Side-chain choices for a minibinder against RutC

A phenylalanine on a surface helix, with acidic residues a turn away on either side, marks the binding site on the putative aminoacrylate peracid reductase RutC from Alphaproteobacteria. The binder is a 71-residue helical miniprotein. All structures and changes in binding described here are computed, not measured.

Target sequence: MDRTIIDVPVISAGLRRIGAPVSALVRSGGMLYTCGMPPIDLNSGEIVRGDITTQARAALEALAFALDFGGSSLSQTVKATVYLADNAFAAAMNAVYRDYFPDGFPARTCVAINTWPDFAIEIECIAPVLRPVDRAPDGTVQI

Starting binder: LEEEISIGEDLFAEIEGLMKITKNPKHKALFRELAAEFERLKNSPQATYQDFKDVLAAAYLLNFITRKSLQ

Modelled complex:
């Protein structure tokens, strides 16, 4: 099985800086797979702190950028998985989440999990490649 | 560094086209700043691969947020 690891501007550098053993974005079989995306500020590459609304927005903005870079879009997500540090965050997270899927929601799993020290949410997405990347920017392999 | 320069030239040309369409003065200001830094790096014998990666990362982000604002 062939796969392509895509170095996403800002995000991949941020993940390397914190030593996370994870790729931000992988392409295989015409599909894109994101990591569990933490709430990364796209301007700095640093973790966004704050309430769940702020963090959910940052995670979703990072996913939108990563998927766009990989030749897709957040709106084309077929499966999303949301990981919350506390079930009590679900209602506020959903209120933000709705704004990012105006044309219909992907299939979704939402679970509460135990422990991250500095943030309360990760979101991962699976989406189809819509436009093959013809150029090889920064670690992207041309098809 | 030749590959990064070639990528950057194509990317900045694309963003320049968007700047003719957008009404957002903050995006235009950021474009001018990034384009100037890219030109400076191309003419600097001390410019590193990482210097170009940093400018290109910011340029990819500007491209994305400008396109999003025009939807």

That phenylalanine is target Phe65, and Tyr60, Leu61 and Phe64 of the binder's third helix all lie against it. On the same binder helix, Ala57 meets target Pro9, while Lys53, Arg67 and Lys68 pair with target Asp138, Asp68 and Glu61, respectively. Each round mutates the template, meaning the best design so far, and is judged against it.

It seems that leucine in place of Tyr60, together with asparagine in place of Arg67, is inconsequential for predicted binding. The tyrosine touches target Pro9, Phe65, Phe69 and Pro137, whereas leucine keeps only Phe69, and the salt bridge to target Asp68 disappears. The binder shifts, and new contacts, including a hydrogen bond from its His27 to target Asn43, may offset the losses. The template stays.

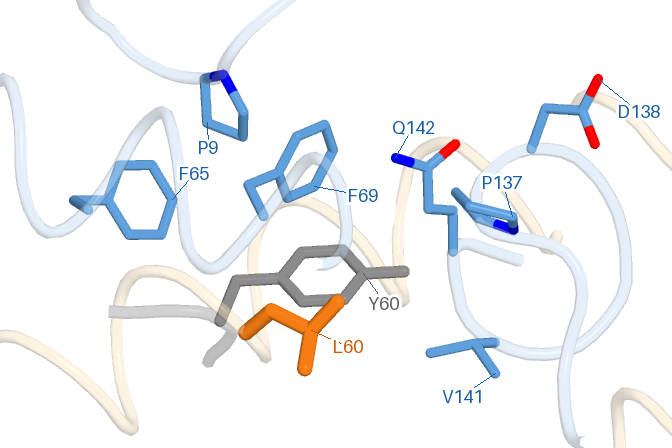
Leucine (orange) in place of Tyr60 (gray), with target residues in blue, including Pro9, Phe65, Phe69 and Pro137. Throughout, dashed lines are the polar contacts of just the one model drawn; the description keeps to bonds found in a majority of the models.

In the next round, asparagine in place of Leu61 renders the binder far less sticky in the prediction. Leucine rests on target Leu42 and Phe65, while the variant cannot be placed reliably. A polar amide is probably a poor partner for those two nonpolar side chains.

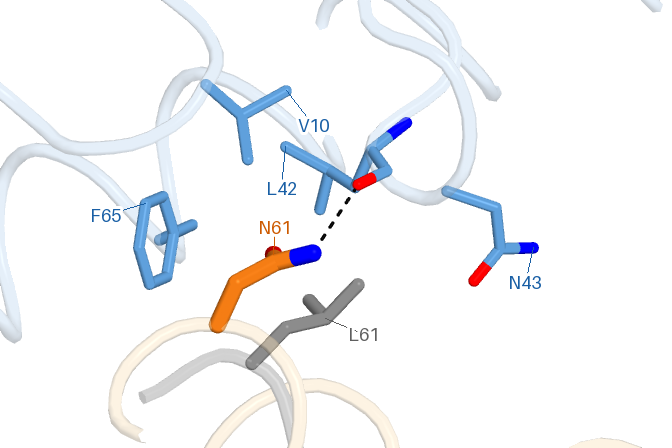
Asparagine in place of Leu61, with target Val10, Leu42, Asn43 and Phe65.

The model says leucine in place of Ala57 greatly weakens the interface. Alanine sits against target Pro9, and with leucine no dependable pose emerges. The likely cause is a lack of room for three extra carbons.

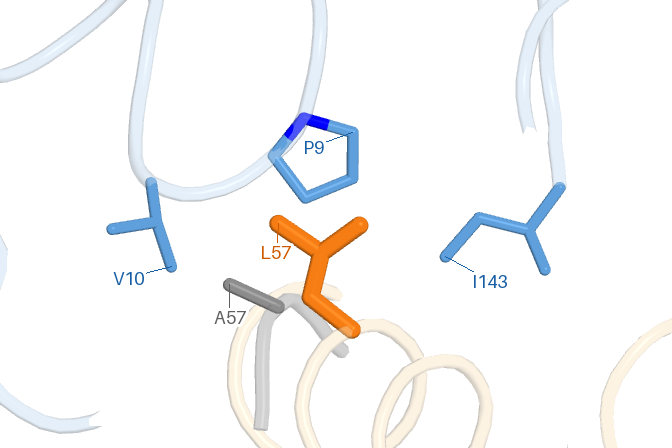
Leucine in place of Ala57, with target Pro9, Val10 and Ile143.

Here is how the variant with isoleucine in place of Glu4 fares: it is predicted to bind better. On the first helix, the glutamate has no lasting target contact, and isoleucine only grazes target Pro137. So light a touch explains little, though removing a negative charge near an acidic stretch of the target might help. This variant becomes the template.

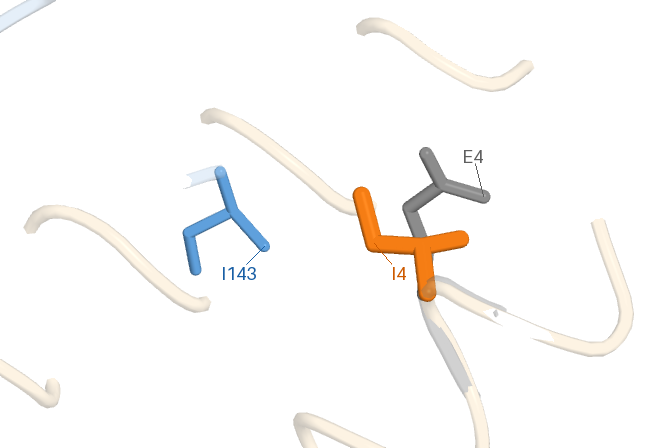
Isoleucine in place of Glu4, with target Ile143 and the old binder overlaid on the new pose.

Tyrosine in place of Arg67, when put into the template, appears unfavorable to modelled binding. The salt bridge to target Asp68 goes, and tyrosine finds no stable partner. The binder shifts, gaining hydrogen bonds to target Asn43 and Asp134 and a contact with Phe69. The lost charge pair may be the cost, although the earlier double mutation gives it up without a net penalty. Arg67 stays.

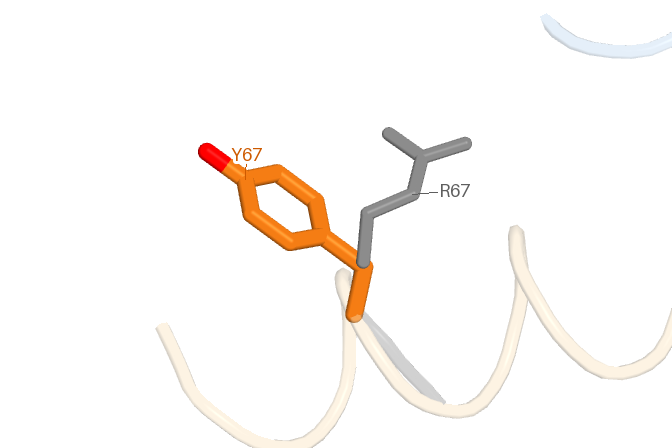
Tyrosine in place of Arg67, with the old binder overlaid on the new pose and no target residue near enough to draw.

Serine in place of Leu61 is expected to make the binder much less sticky toward the target. Packing on target Leu42 and Phe65 gives way to a hydrogen bond with the Leu42 backbone. Binder Tyr60 and Phe64 pick up contacts on this patch, but apparently nothing replaces the nonpolar surface that leucine supplies.

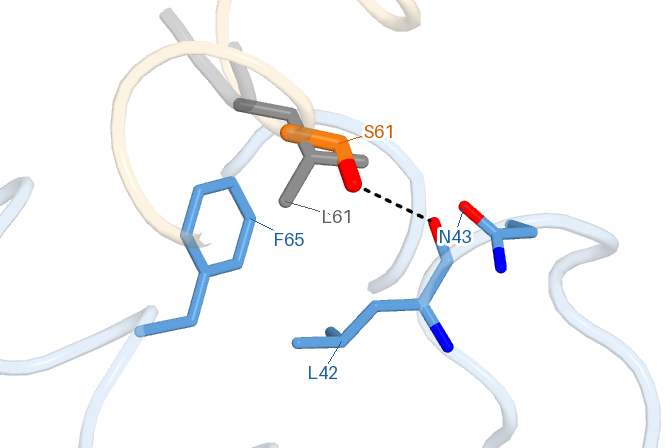
Serine in place of Leu61, with target Leu42, Asn43 and Phe65.

According to the model, glutamine in place of Ile65 strengthens the interface. This third-helix isoleucine makes no consistent target contact, while glutamine brushes target Asn43. An amide may suit this polar edge better than a hydrocarbon does, though the contact is thin evidence. Gln65 joins Ile4 in the template.

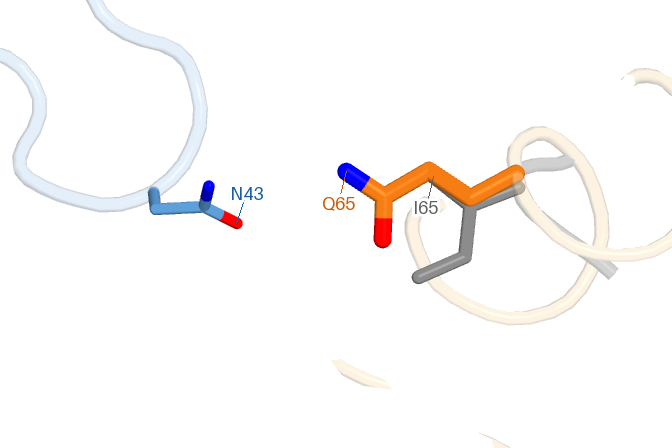
Glutamine in place of Ile65, with target Asn43.

As for the variant with phenylalanine in place of Tyr49, it is predicted to bind about the same. The tyrosine, on the third helix, leans on target Asp138, and phenylalanine loses that contact, which suggests it is worth little. The mutation is not kept.

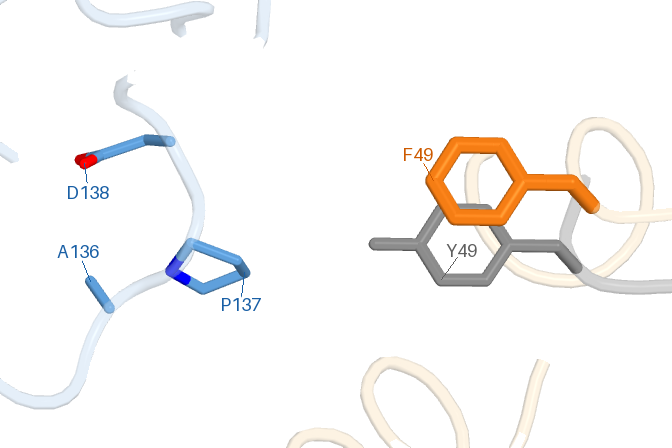
Phenylalanine in place of Tyr49, with target Ala136, Pro137 and Asp138.

It seems that arginine in place of Leu61 is highly unfavorable to computed binding. Arginine retains the contacts with target Leu42 and Phe65, adds Val10 and hydrogen-bonds to the Leu42 backbone, so contacts alone do not explain the result. A plausible cost is taking a charged group out of water and setting it on a nonpolar patch without an acidic partner.

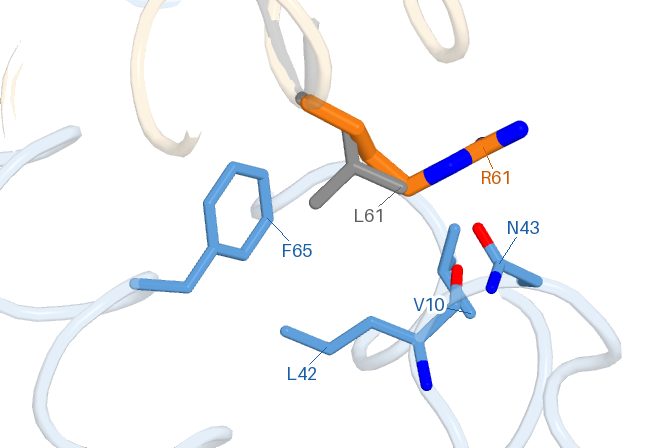
Arginine in place of Leu61, with target Val10, Leu42, Asn43 and Phe65.

Together, histidine in place of Tyr49 and valine in place of Leu61 render the modelled binder stickier. Histidine only skims target Asp138, where tyrosine rests against it, and valine keeps leucine's contacts with target Leu42 and Phe65 using a smaller, still nonpolar side chain. Neither mutation is tested alone, so neither can take the credit. Both enter the template.

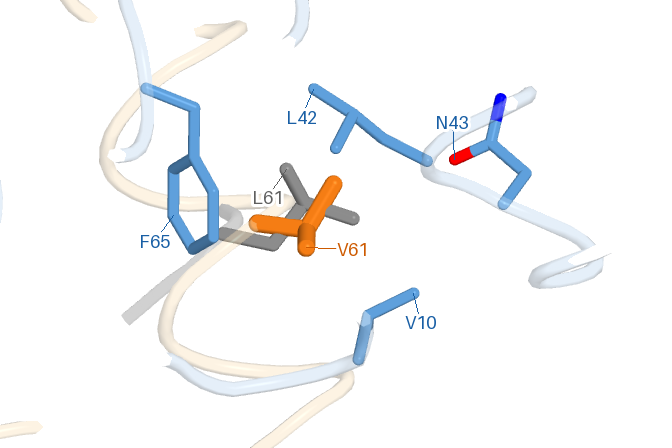
Valine in place of Leu61, with target Val10, Leu42, Asn43 and Phe65.

The model says tryptophan in place of Phe64 weakens the interface. Both rings lie on target Ala64, Phe65 and Asp68, so no lost partner accounts for the drop. The larger indole may simply fit less well against the target helix.

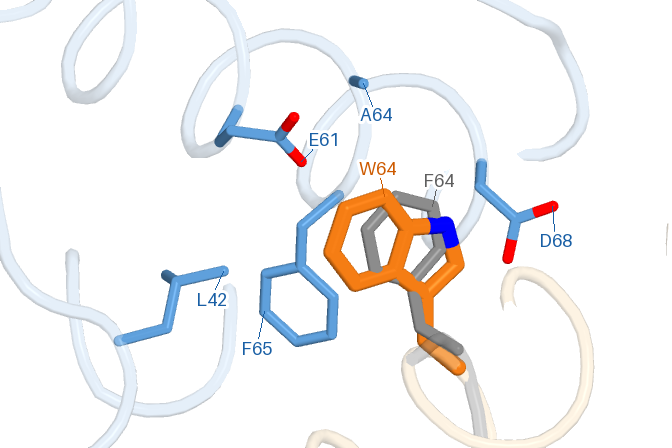
Tryptophan in place of Phe64, with target Leu42, Glu61, Ala64, Phe65 and Asp68.

For the variant with leucine in place of Tyr60 and tryptophan in place of Phe64, the prediction is worse binding. Leucine keeps target Pro9 and reaches Ile143 but gives up Phe65 and Phe69, while tryptophan adds target Leu42 to the existing contacts. Since tryptophan is unfavorable alone, leucine's share is unclear. Neither is kept.

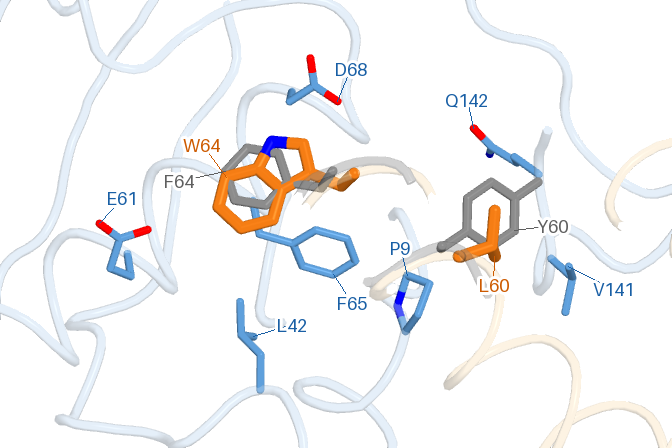
Leucine in place of Tyr60 and tryptophan in place of Phe64, with target residues including Pro9, Leu42, Phe65 and Asp68.

Phenylalanine in place of Tyr60 appears inconsequential for predicted binding. Either ring covers target Pro9, Phe65 and Phe69, which suggests that the hydroxyl adds little. The template retains tyrosine.

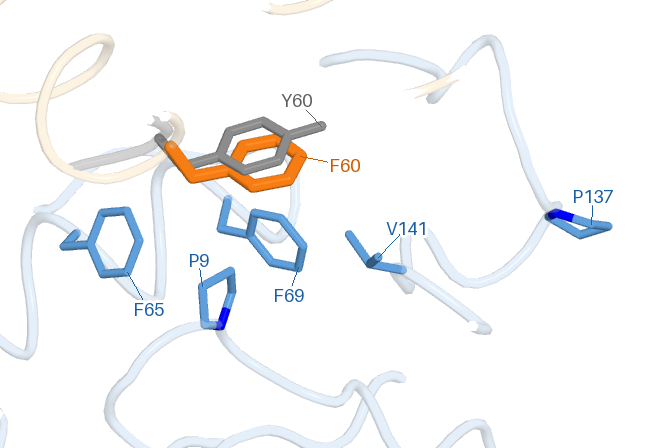
Phenylalanine in place of Tyr60, with target residues including Pro9, Phe65 and Phe69.

In the computation, leucine in place of Phe64 leaves the binder far less sticky. The ring's seat on target Ala64, Phe65 and Asp68 gives way to a placement too uncertain to interpret. Leucine is also nonpolar, so the position probably needs the ring's flat face and reach as well.

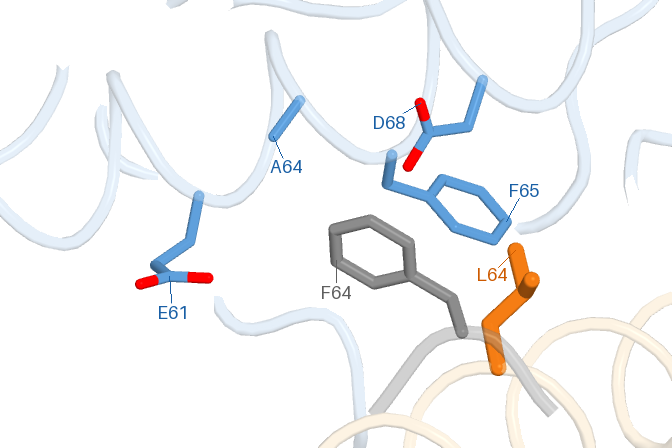
Leucine in place of Phe64, with target Glu61, Ala64, Phe65 and Asp68.

The model says tyrosine in place of Ser6 leaves the interface about as strong as before. This first-helix serine just reaches target Arg135, and tyrosine settles on no target residue, so the position seems peripheral. The template is unchanged.

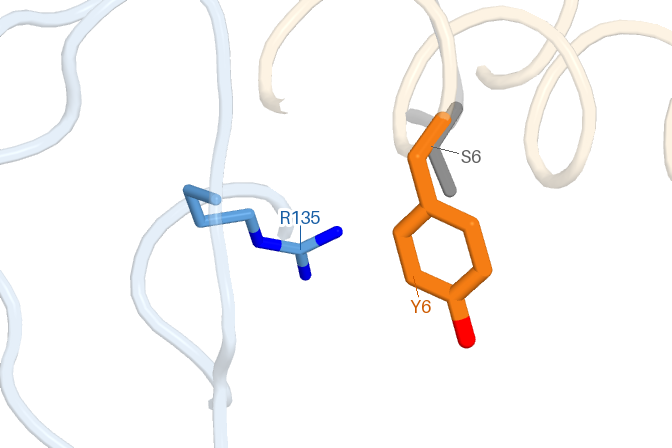
Tyrosine in place of Ser6, with target Arg135.

Turning to the variant with serine in place of Ala57, it is expected to bind about the same. Serine meets target Pro9 just as alanine does, so a little polarity seems acceptable if the side chain stays small. Alanine remains in the template.

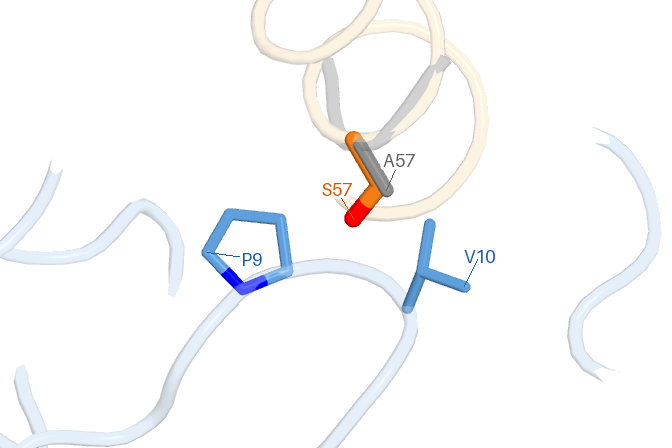
Serine in place of Ala57, with target Pro9 and Val10.

It seems that glutamine in place of Phe64 is strongly unfavorable to predicted binding. Phenylalanine lies across target Ala64, Phe65 and Asp68, whereas the variant has no trustworthy pose. A flexible polar chain presumably cannot stand in for the ring against target Phe65.

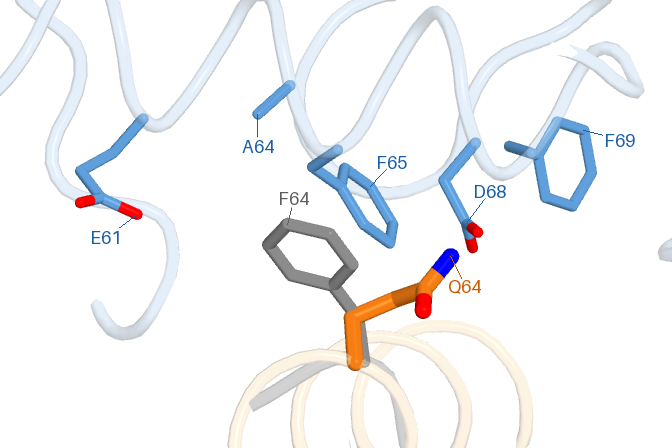
Glutamine in place of Phe64, overlaid on the template's pose, with target Glu61, Ala64, Phe65, Asp68 and Phe69.

In this round, valine in place of Ala57 renders the modelled binder less sticky. The contact with target Pro9 persists, and binder Phe64 even gains one with target Leu42, so the contacts do not explain the loss. Crowding would fit the series, with serine tolerated, valine worse and leucine far worse.

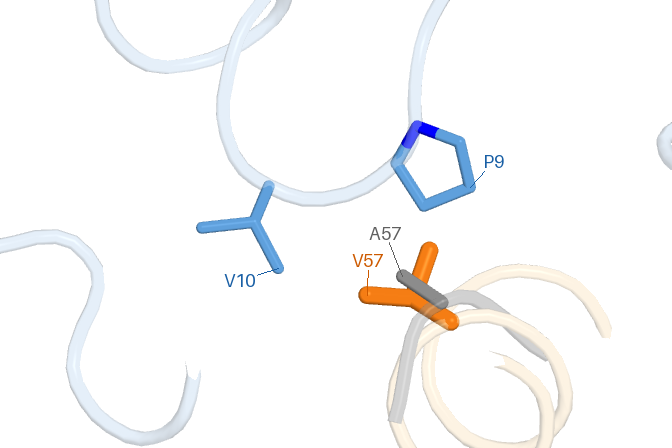
Valine in place of Ala57, with target Pro9 and Val10.

According to the model, glutamine in place of Pro25 leaves the interface intact. Neither residue at this second-helix position holds a contact with the target, which probably explains the indifference. Proline stays.

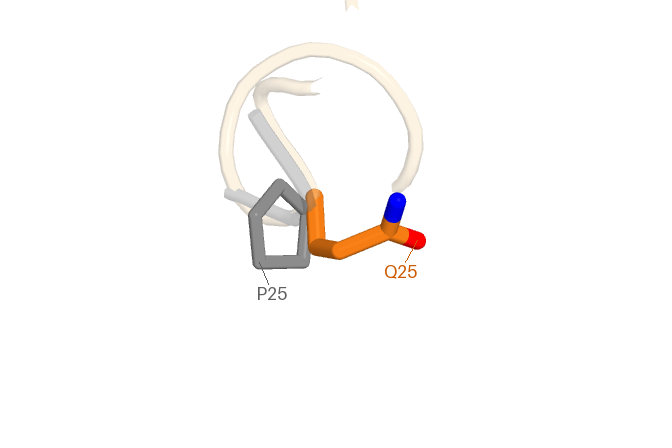
Glutamine in place of Pro25, with no target residue near enough to draw.

The best design overall carries isoleucine in place of Glu4, histidine in place of Tyr49, valine in place of Leu61 and glutamine in place of Ile65. It is predicted to bind far better than the starting binder, and its interface is modelled with confidence.

Final binder: LEEIISIGEDLFAEIEGLMKITKNPKHKALFRELAAEFERLKNSPQATHQDFKDVLAAAYVLNFQTRKSLQ

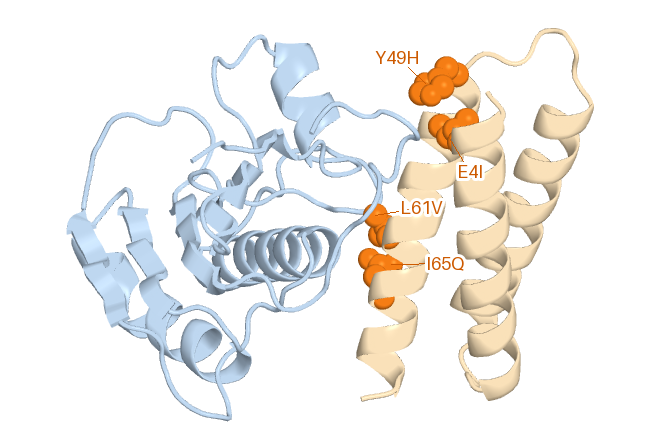
The whole final complex, with the target in pale blue, the binder in pale orange and the mutated side chains as orange spheres.

The predictions favor a helix that presents binder positions 57, 60, 61 and 64 to the nonpolar patch around target Phe65. Position 64 does best with phenylalanine, as tryptophan is worse and leucine and glutamine far worse. Position 61 calls for a compact aliphatic side chain, valine or leucine, against target Leu42 and Phe65. Position 57 should stay as small as alanine or serine beside target Pro9. At position 60, tyrosine and phenylalanine serve equally over target Pro9, Phe65 and Phe69, while leucine is never tested alone.

Around that core, the favored design sets Ile7 against target Arg135 and Pro137 and meets the acidic rim with positive charges: Lys53 for target Asp7 and Asp138, Arg67 for Asp68, and Lys68 for Glu61. At the edges, the predictions prefer isoleucine at binder position 4 and glutamine at 65, despite their faint contacts. They argue against bulk at 57, polar or charged groups at 61, losing or enlarging the ring at 64, and tyrosine at 67.